User: An aromatic ring stands out on one helix of my target, a phenylalanine of an MmeI-like C-terminal domain-containing protein from the Terrabacteria group. What does a 91-residue minibinder need at this site?

Target: MFARQDDYFFGVLHSIIHELWARATGTQLREVESGFRYTPTTTFETFPFPWPPGQEPKDDPRVEAIAQAARELVQLRDNWLNPPDLTGLKDLSGLKQRTLTNLYNQRPTWLKNAHEKLDRAVFAAYGWPHDLADEEILARLLALNLERAEG

Starting binder: SKEERKLVLKALRIFLSPDGFKMNGNEKFLKKLSKELKEMLKKIKDKEAKKYIRKILEVLELIRNGELDGNDTGVYYVILDYFYLIMRIVN

Co-folded model of the target and the binder:
Amino acid sequence: MFARQDDYFFGVLHSIIHELWARATGTQLREVESGFRYTPTTTFETFPFPWPPGQEPKDDPRVEAIAQAARELVQLRDNWLNPPDLTGLKDLSGLKQRTLTNLYNQRPTWLKNAHEKLDRAVFAAYGWPHDLADEEILARLLALNLERAEG
Amino acid sequence: SKEERKLVLKALRIFLSPDGFKMNGNEKFLKKLSKELKEMLKKIKDKEAKKYIRKILEVLELIRNGELDGNDTGVYYVILDYFYLIMRIVN
């Protein structure tokens, strides 16, 4: 009843796991009827989601936890970046200088907590400890790709 | 609609390439992504979705002018957020 496939999908894309993969190898996605799809014949260049897209277990609390954390993160970030129109000046001149840079340079507690909640939910979906080193994360993602290619 | 969703996914696929973390000075990537975003503006009807599409285009222009760091993680996630908001509307 809970997780929308889009919320889960974008949740994984906002995680440190996806960021590490994207910076190291790049993400290649195929367009299909329902959106994104992992193809078994693509090994190094396709990001391995916790479950192949479209094969997420229905009603799984891990899928729901990712989706919920994603909705919370985006809501909090949107509220901060696009506050109520009290000043009447909502042009993007201010966006370039203070909103974007200050948010990720200062990392207010709400942002840190929201990203940590999301990251922990994503690690739990993979069945991985949340404190893995970057190199181990990438190694496990590659191994997962190779396992799926053999099936 | 399905047609609108496909347009968003096409642009998103371009953004999710490795160049999405290396946008500074990457005129080919910025032009390609901007072209798809302009197609989205033509065909997507919802006013709020159009607002978010314009916000992405404005961020890309600031990167192109050297006024934003296109290699910054924060800039990457703001653009990803706008895609997410657009997708929730056109779905």
């Amino acid at each position: 009843m809970f997780a929308r496939q889009d919320d889960y999908f974008f949740g994984v894309l906002h995680s440190i796991i996806h960021e590490l993969w994207a910076r190291a190898t790049g993400t290649q996605l195929r367009e299909v009827e329902s959106g994104f799809r992992y193809t078994p014949t693509t090994t190094f260049e396709t990001f391995p989601f916790p479950w192949p897209p479209g094969q997420e277990p229905k009603d799984d609390p891990r899928v729901e936890a990712i989706a919920q954390a994603a909705r919370e993160l985006v809501q909090l970030r949107d509220n901060w970046l696009n506050p109520p129109d009290l000043t009447g000046l909502k042009d993007l001149s201010g966006l370039k200088q203070r909103t974007l840079t200050n948010l990720y340079n200062q990392r207010p507690t709400w942002l840190k907590n929201a990203h940590e909640k999301l990251d922990r939910a994503v690690f739990a979906a993979y069945g991985w400890p949340h404190d893995l080193a970057d190199e181990e994360i990438l190694a496990r993602l590659l191994a997962l790709n190779l396992e799926r290619a053999e099936g | 609609s399905k047609e609108e969703r496909k347009l968003v996914l096409k642009a998103l696929r371009i953004f999710l390439s490795p160049d999405g973390f290396k946008m500074n000075g990457n005129e080919k990537f910025l032009k390609k992504l901007s072209k798809e975003l302009k197609e989205m503006l033509k065909k997507i009807k919802d006013k709020e979705a159009k607002k978010y599409i314009r916000k992405i285009l404005e961020v890309l222009e600031l990167i192109r002018n050297g006024e934003l760091d296109g290699n910054d993680t924060g800039v990457y996630y703001v653009i990803l957020d706008y895609f997410y908001l657009i997708m929730r509307i056109v779905n």

Model: That ring is Phe10, and the binder's Leu12, Leu80, Tyr84 and Met87 gather around it. Binder helix 4 supplies most of the interface, joined by helix 1 and the loop after it. Nothing here comes from an assay: all structures and binding effects are computed predictions.

User: Will E58W+L80K let the binder engage the target more strongly?

Model: No, far less strongly, by prediction. Binder Glu58 has no stable partner, but Leu80 nestles against the target's Phe10, Leu13 and His14. The candidate has no reliable placement. Burying a charged lysine is a likely cause, though the two changes aren't separated.

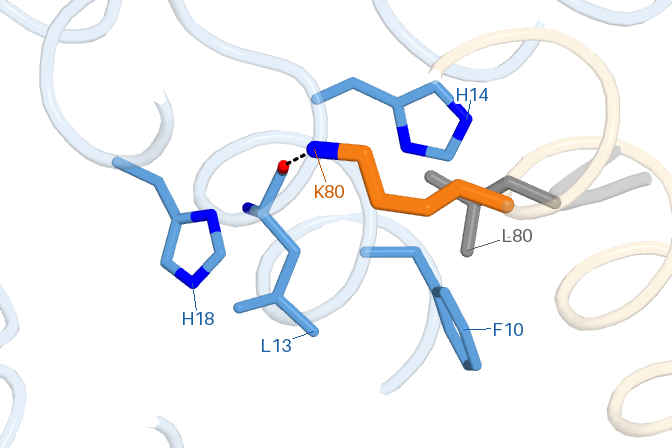
L80K, with the old side chain gray, the new one orange, and target Phe10, Leu13 and His14 blue. Here and below, any dashes link polar atoms that lie close in one sampled model; the discussion ignores those that don't recur across predictions.

User: What's the effect of E67F+D81L on binding?

Model: Negative, and heavily so in the prediction. Binder Glu67 is a loop residue without lasting contacts, whereas Asp81 on helix 4 hydrogen-bonds to target His14 and forms a salt bridge with target Arg77. Leucine can do neither, which may be part of why no convincing complex emerges.

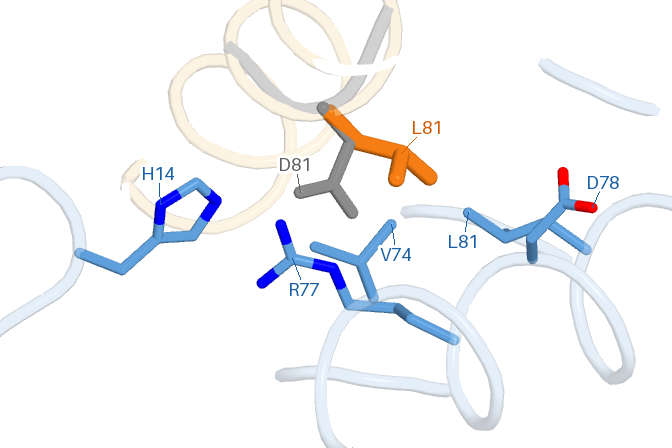
D81L overlaid on the earlier design's pose, near target His14, Val74 and Arg77.

User: If F21L+D81E were built, would it beat the current lead?

Model: Probably not; it is expected to fall short. In the binder's loop, Phe21 lies against target Glu19, Ala22 and Arg23, and the smaller leucine loses Glu19. Binder Glu81 keeps the salt bridge to target Arg77 but drops the hydrogen bond to His14. Either change could be responsible.

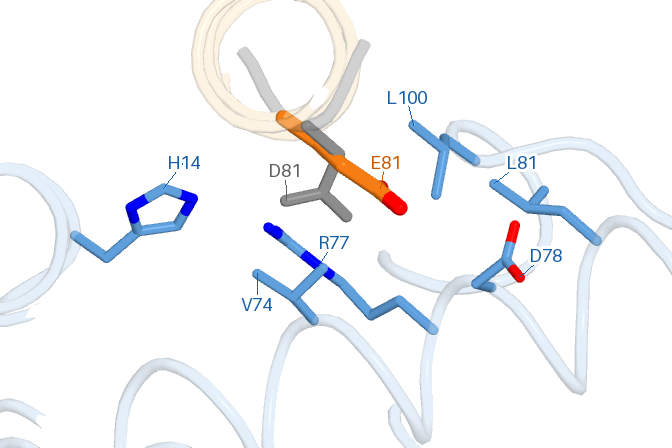
D81E beside target His14 and Arg77.

User: Does N71D help or hurt?

Model: Neither, as modelled. Both side chains at this binder loop position only graze target Arg23. A salt bridge appears between binder Arg88 and target Asp7 without a net gain, so the starting design remains the current lead.

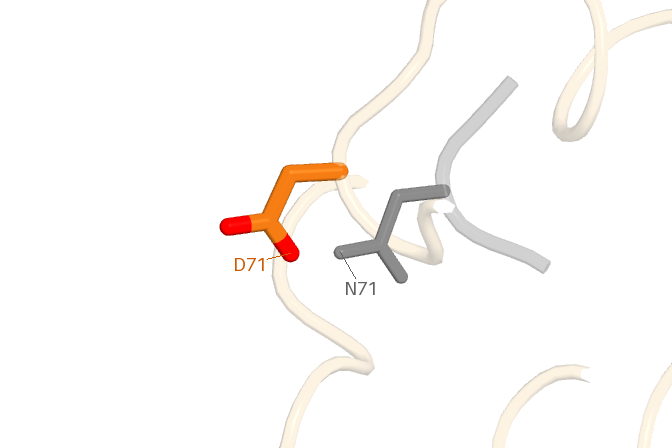
N71D, with no target residue near enough to draw.

User: Compared with the current lead, does T73K improve binding?

Model: No, predicted binding declines. Thr73 on binder helix 4 hydrogen-bonds to target Glu19 and Arg23. Lysine trades those bonds for a salt bridge with Glu19, but also approaches target Arg107. The lost bonds and the repulsion probably outweigh the new attraction.

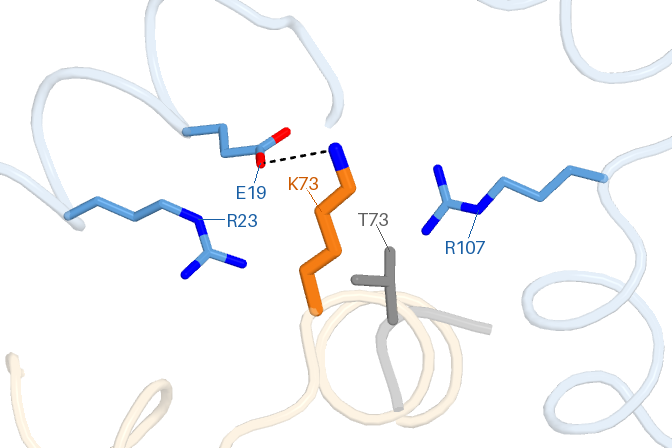
T73K among target Glu19, Arg23 and Arg107.

User: Weaker or stronger: the binder with Y77G?

Model: Much weaker, the prediction says. Binder Tyr77 rests against target His14 and Tyr104 and hydrogen-bonds to Glu19. With glycine, the binder cannot be placed dependably. Removing the side chain presumably leaves a gap, and glycine's flexibility may also loosen helix 4.

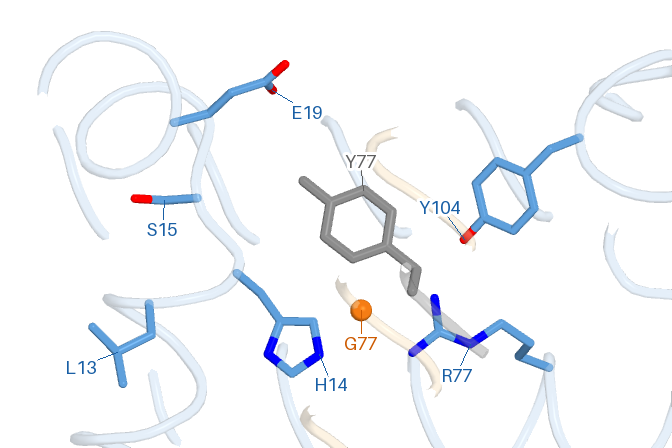
Y77G with target His14, Glu19 and Tyr104.

User: Will D81Q let the binder engage more strongly?

Model: No, about as strongly, as computed. Glutamine gives up the salt bridge with target Arg77 and the bond to target His14, yet still lies against Arg77 and hydrogen-bonds to it. A neutral polar group seems sufficient here. The current lead keeps Asp81.

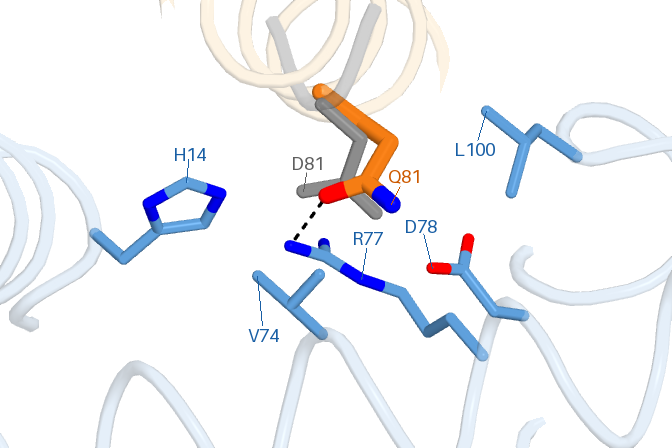
D81Q near target His14, Val74 and Arg77.

User: What's the effect of K55F?

Model: Negative, by prediction. Lys55 on binder helix 3 has no persistent contact. Phenylalanine only brushes target Leu100, and the binder adopts a different pose. So faint a contact doesn't explain the decline.

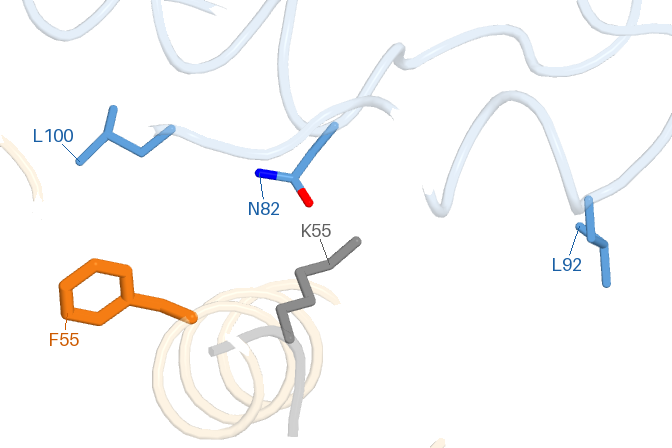
K55F with target Asn82, Leu92 and Leu100.

User: Would E67Q+Y76R, once built, outdo the current lead?

Model: Probably not; its expected binding is weaker. Binder position 67 stays uninvolved, while Arg76 loses the tyrosine's light touch on target His18. The binder shifts, and its Phe21 comes away from target Glu19 and Arg23. The cost may therefore arise away from the changed residues.

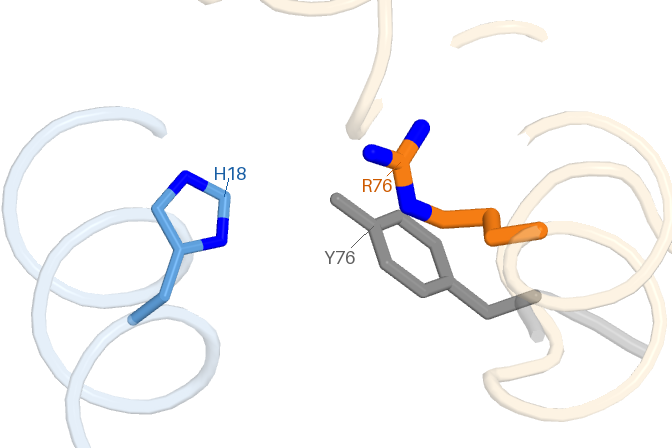
Y76R beside target His18.

User: Does L16F help or hurt?

Model: It hurts badly in the prediction. Leu16 on binder helix 1 meets target Leu13, and with phenylalanine no trustworthy arrangement is found. Both are hydrophobic, so the ring's size or shape is the likely trouble.

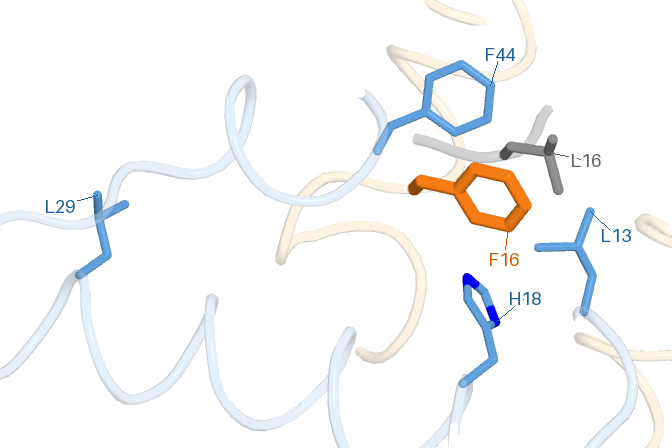
L16F near target Leu13, His18 and Phe44.

User: Does K6P+Y84W improve on the current lead's binding?

Model: Yes, predicted binding improves, and this candidate becomes the current lead. Tyr84 on binder helix 4 hydrogen-bonds to target Asp7 and lies against Asp7, Phe10 and Val74. Tryptophan keeps all that and extends to target His14 and Ala70, while binder Phe83 joins in on Phe10. Binder Lys22 also nears the like-charged target Arg30. Binder position 6 has no regular contact either way, so the broader ring is the plausible contributor, though it isn't isolated.

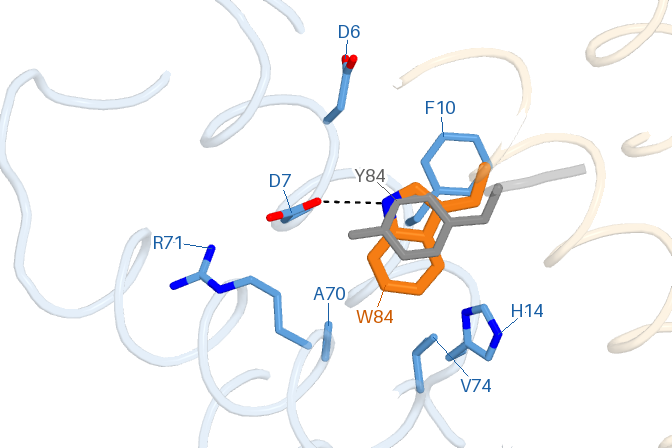
Y84W among target Asp7, Phe10, His14, Ala70 and Val74.

User: Weaker or stronger with R5Q+L16E?

Model: Far weaker, as modelled. Binder Arg5 forms a salt bridge with target Asp6, and Leu16 now touches target Leu13 and Phe44. The candidate has no credible pose. It removes a charge pair and puts an acid in an oily patch, and either could be costly.

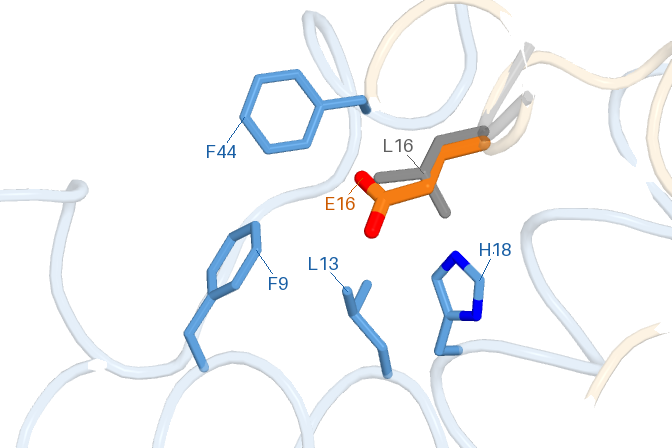
L16E overlaid on the earlier design's pose, near target Leu13 and Phe44.

User: Will L16I+K22R make the binder hold on more strongly?

Model: Yes, more strongly by prediction, and both changes carry forward. Binder Ile16 keeps target Leu13 but loses Phe44. In the loop, Arg22 still touches target Gly26, adds a hydrogen bond to the backbone of target Arg23, and no longer has the lysine's close approach to Arg30. Binder Pro18 also gains target Trp21 and Ala22, and binder Thr73 settles against Glu19. A better-seated loop may explain the gain, but neither change can claim it alone.

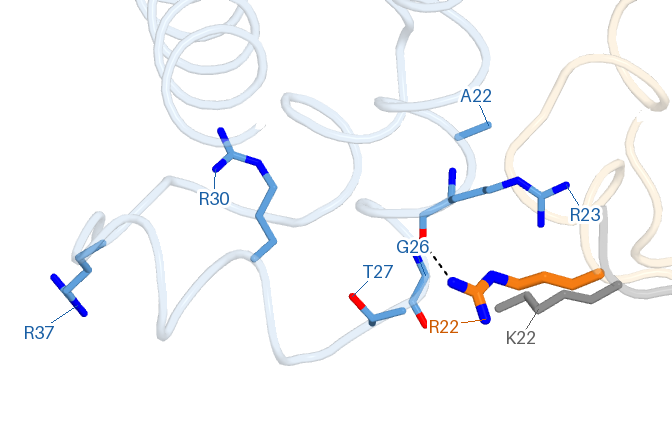
K22R with target Arg23, Gly26 and Arg30.

User: What's the effect of F21D+G74W?

Model: Negative, with a large predicted loss. Binder Phe21 covers target Glu19, Ala22 and Arg23, while Gly74 on helix 4 skims target Leu100 and Tyr104. The candidate's placement is uncertain. Aspartate might repel Glu19, and tryptophan might not fit where glycine sits.

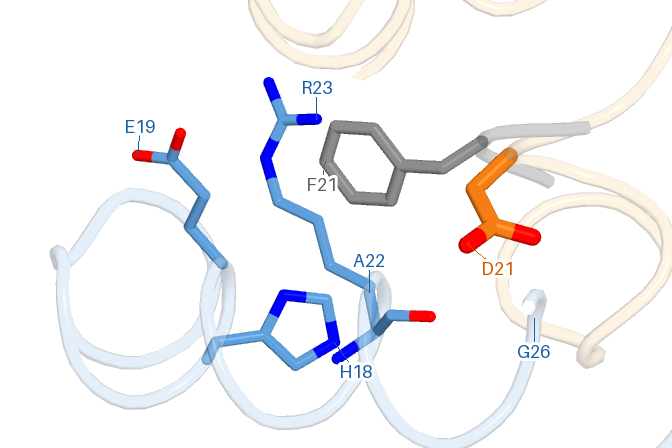
F21D beside target Glu19, Ala22 and Arg23.

User: Assuming T73E+W84Y were built, would it beat the current lead?

Model: Probably not; they're expected to be even, so the current lead stays. Binder Glu73 loses the threonine's hydrogen bonds and sits near the like-charged target Glu19, but pairs with target Arg107 and touches Tyr104. Binder Tyr84 gives up target His14 and Ala70. The pose shifts, so that binder Tyr77 bonds to Glu19 while the loop loses several recent contacts. Gains and losses may cancel.

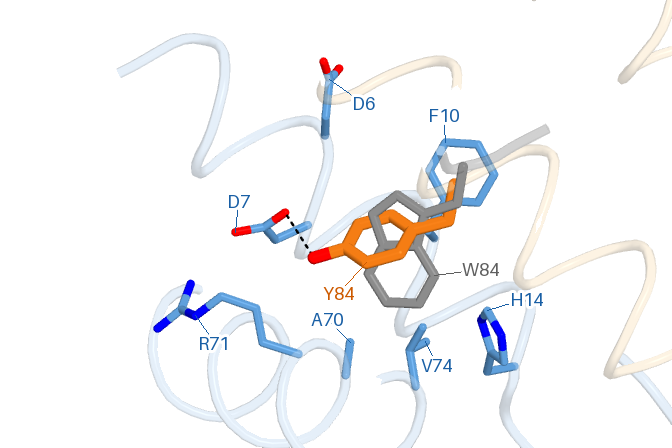
W84Y among target Asp7, Phe10, His14 and Ala70.

User: Does I16P+R22N help or hurt?

Model: It hurts greatly, as computed. Binder Pro16 still touches target Leu13, but Asn22 loses the arginine's hold on target Arg23 and Gly26. Binder Asn71 now bonds to Arg23 through its side chain instead of its backbone. Besides the lost loop contacts, proline may distort helix 1.

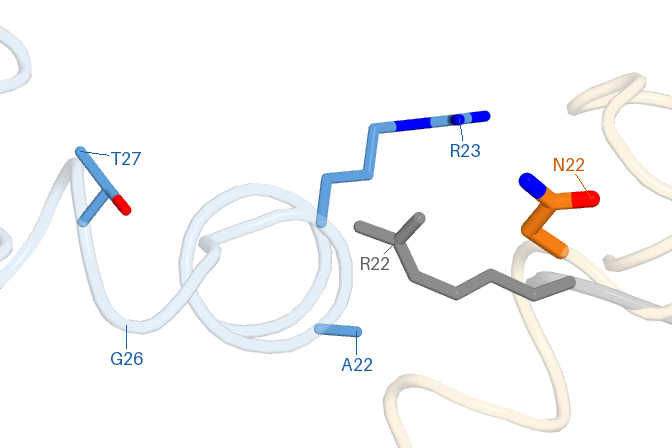
R22N near target Arg23 and Gly26.

User: Against the current lead, is binding improved with L80F+R88E?

Model: No, predicted binding declines sharply. Binder Leu80 fits against target Phe10, Leu13 and His14, and Arg88 pairs with target Asp7. No reliable complex emerges for the candidate. Crowding by the ring and repulsion between the two acids are both plausible.

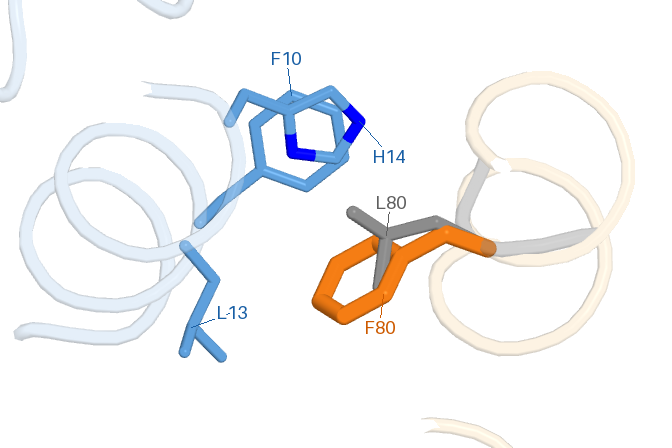
L80F with target Phe10, Leu13 and His14.

User: Weaker or stronger: the binder with Y77Q?

Model: Stronger by prediction, making it the current lead. Binder Tyr77 bonds to the backbone of target His14 and lies against His14, Tyr104 and His115. Glutamine keeps the His14 contacts and exchanges the other two for packing and a hydrogen bond with target Arg77. Binder Thr73, Asp81 and Trp84 also gain target Tyr104, Val74 and Arg71, respectively. A slimmer side chain may let helix 4 settle while offering bonds that glycine's missing side chain cannot.

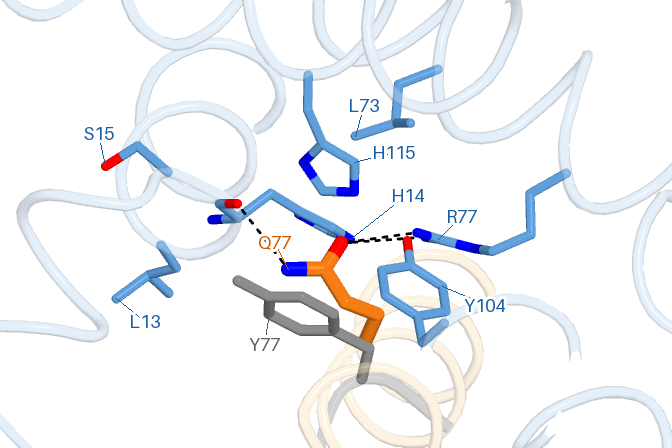
Y77Q among target His14, Arg77, Tyr104 and His115.

User: Which design is best overall?

Model: The one carrying K6P+L16I+K22R+Y77Q+Y84W, predicted to bind far better than the start, with a confidently modelled interface.

Its sequence: SKEERPLVLKALRIFISPDGFRMNGNEKFLKKLSKELKEMLKKIKDKEAKKYIRKILEVLELIRNGELDGNDTGVYQVILDYFWLIMRIVN

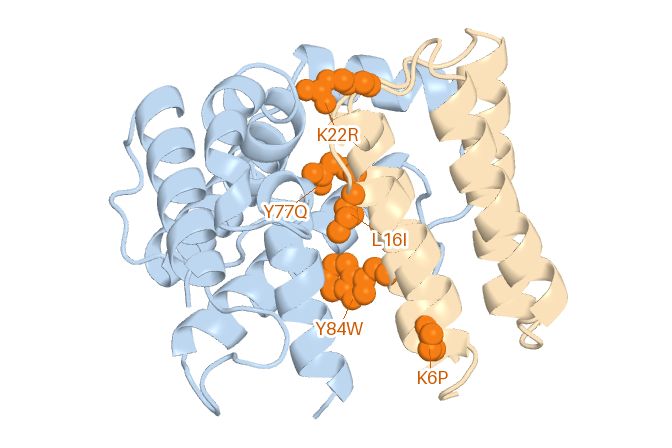
The whole final complex, with the target pale blue, the binder pale orange and side chains that differ from the start as orange spheres.

User: What does this target want from a binder?

Model: The predictions favor hydrophobic cover over target Phe9, Phe10 and Leu13, supplied by binder Leu12, Ile16, Leu80, Phe83 and Met87, plus a broad aromatic at 84 that also hydrogen-bonds to target Asp7. Beside that patch, binder Arg5 and Arg88 pair with target Asp6 and Asp7.

Around target His14 and Arg77, they favor polar binder side chains: glutamine at 77, and aspartate or glutamine at 81. Near target Glu19 and Arg23, they favor the binder's aromatic Phe21, hydrogen-bonding Thr73 and an Arg22 that reaches the target's backbone.

In the binder, they argue against phenylalanine at 16 or 55, lysine at 73 and glycine at 77. With less certainty, since these changes come in pairs, they also discourage charges at 16, 21 or 80, proline at 16, extra bulk at 74 or 80, leucine at 81 and an acid at 88.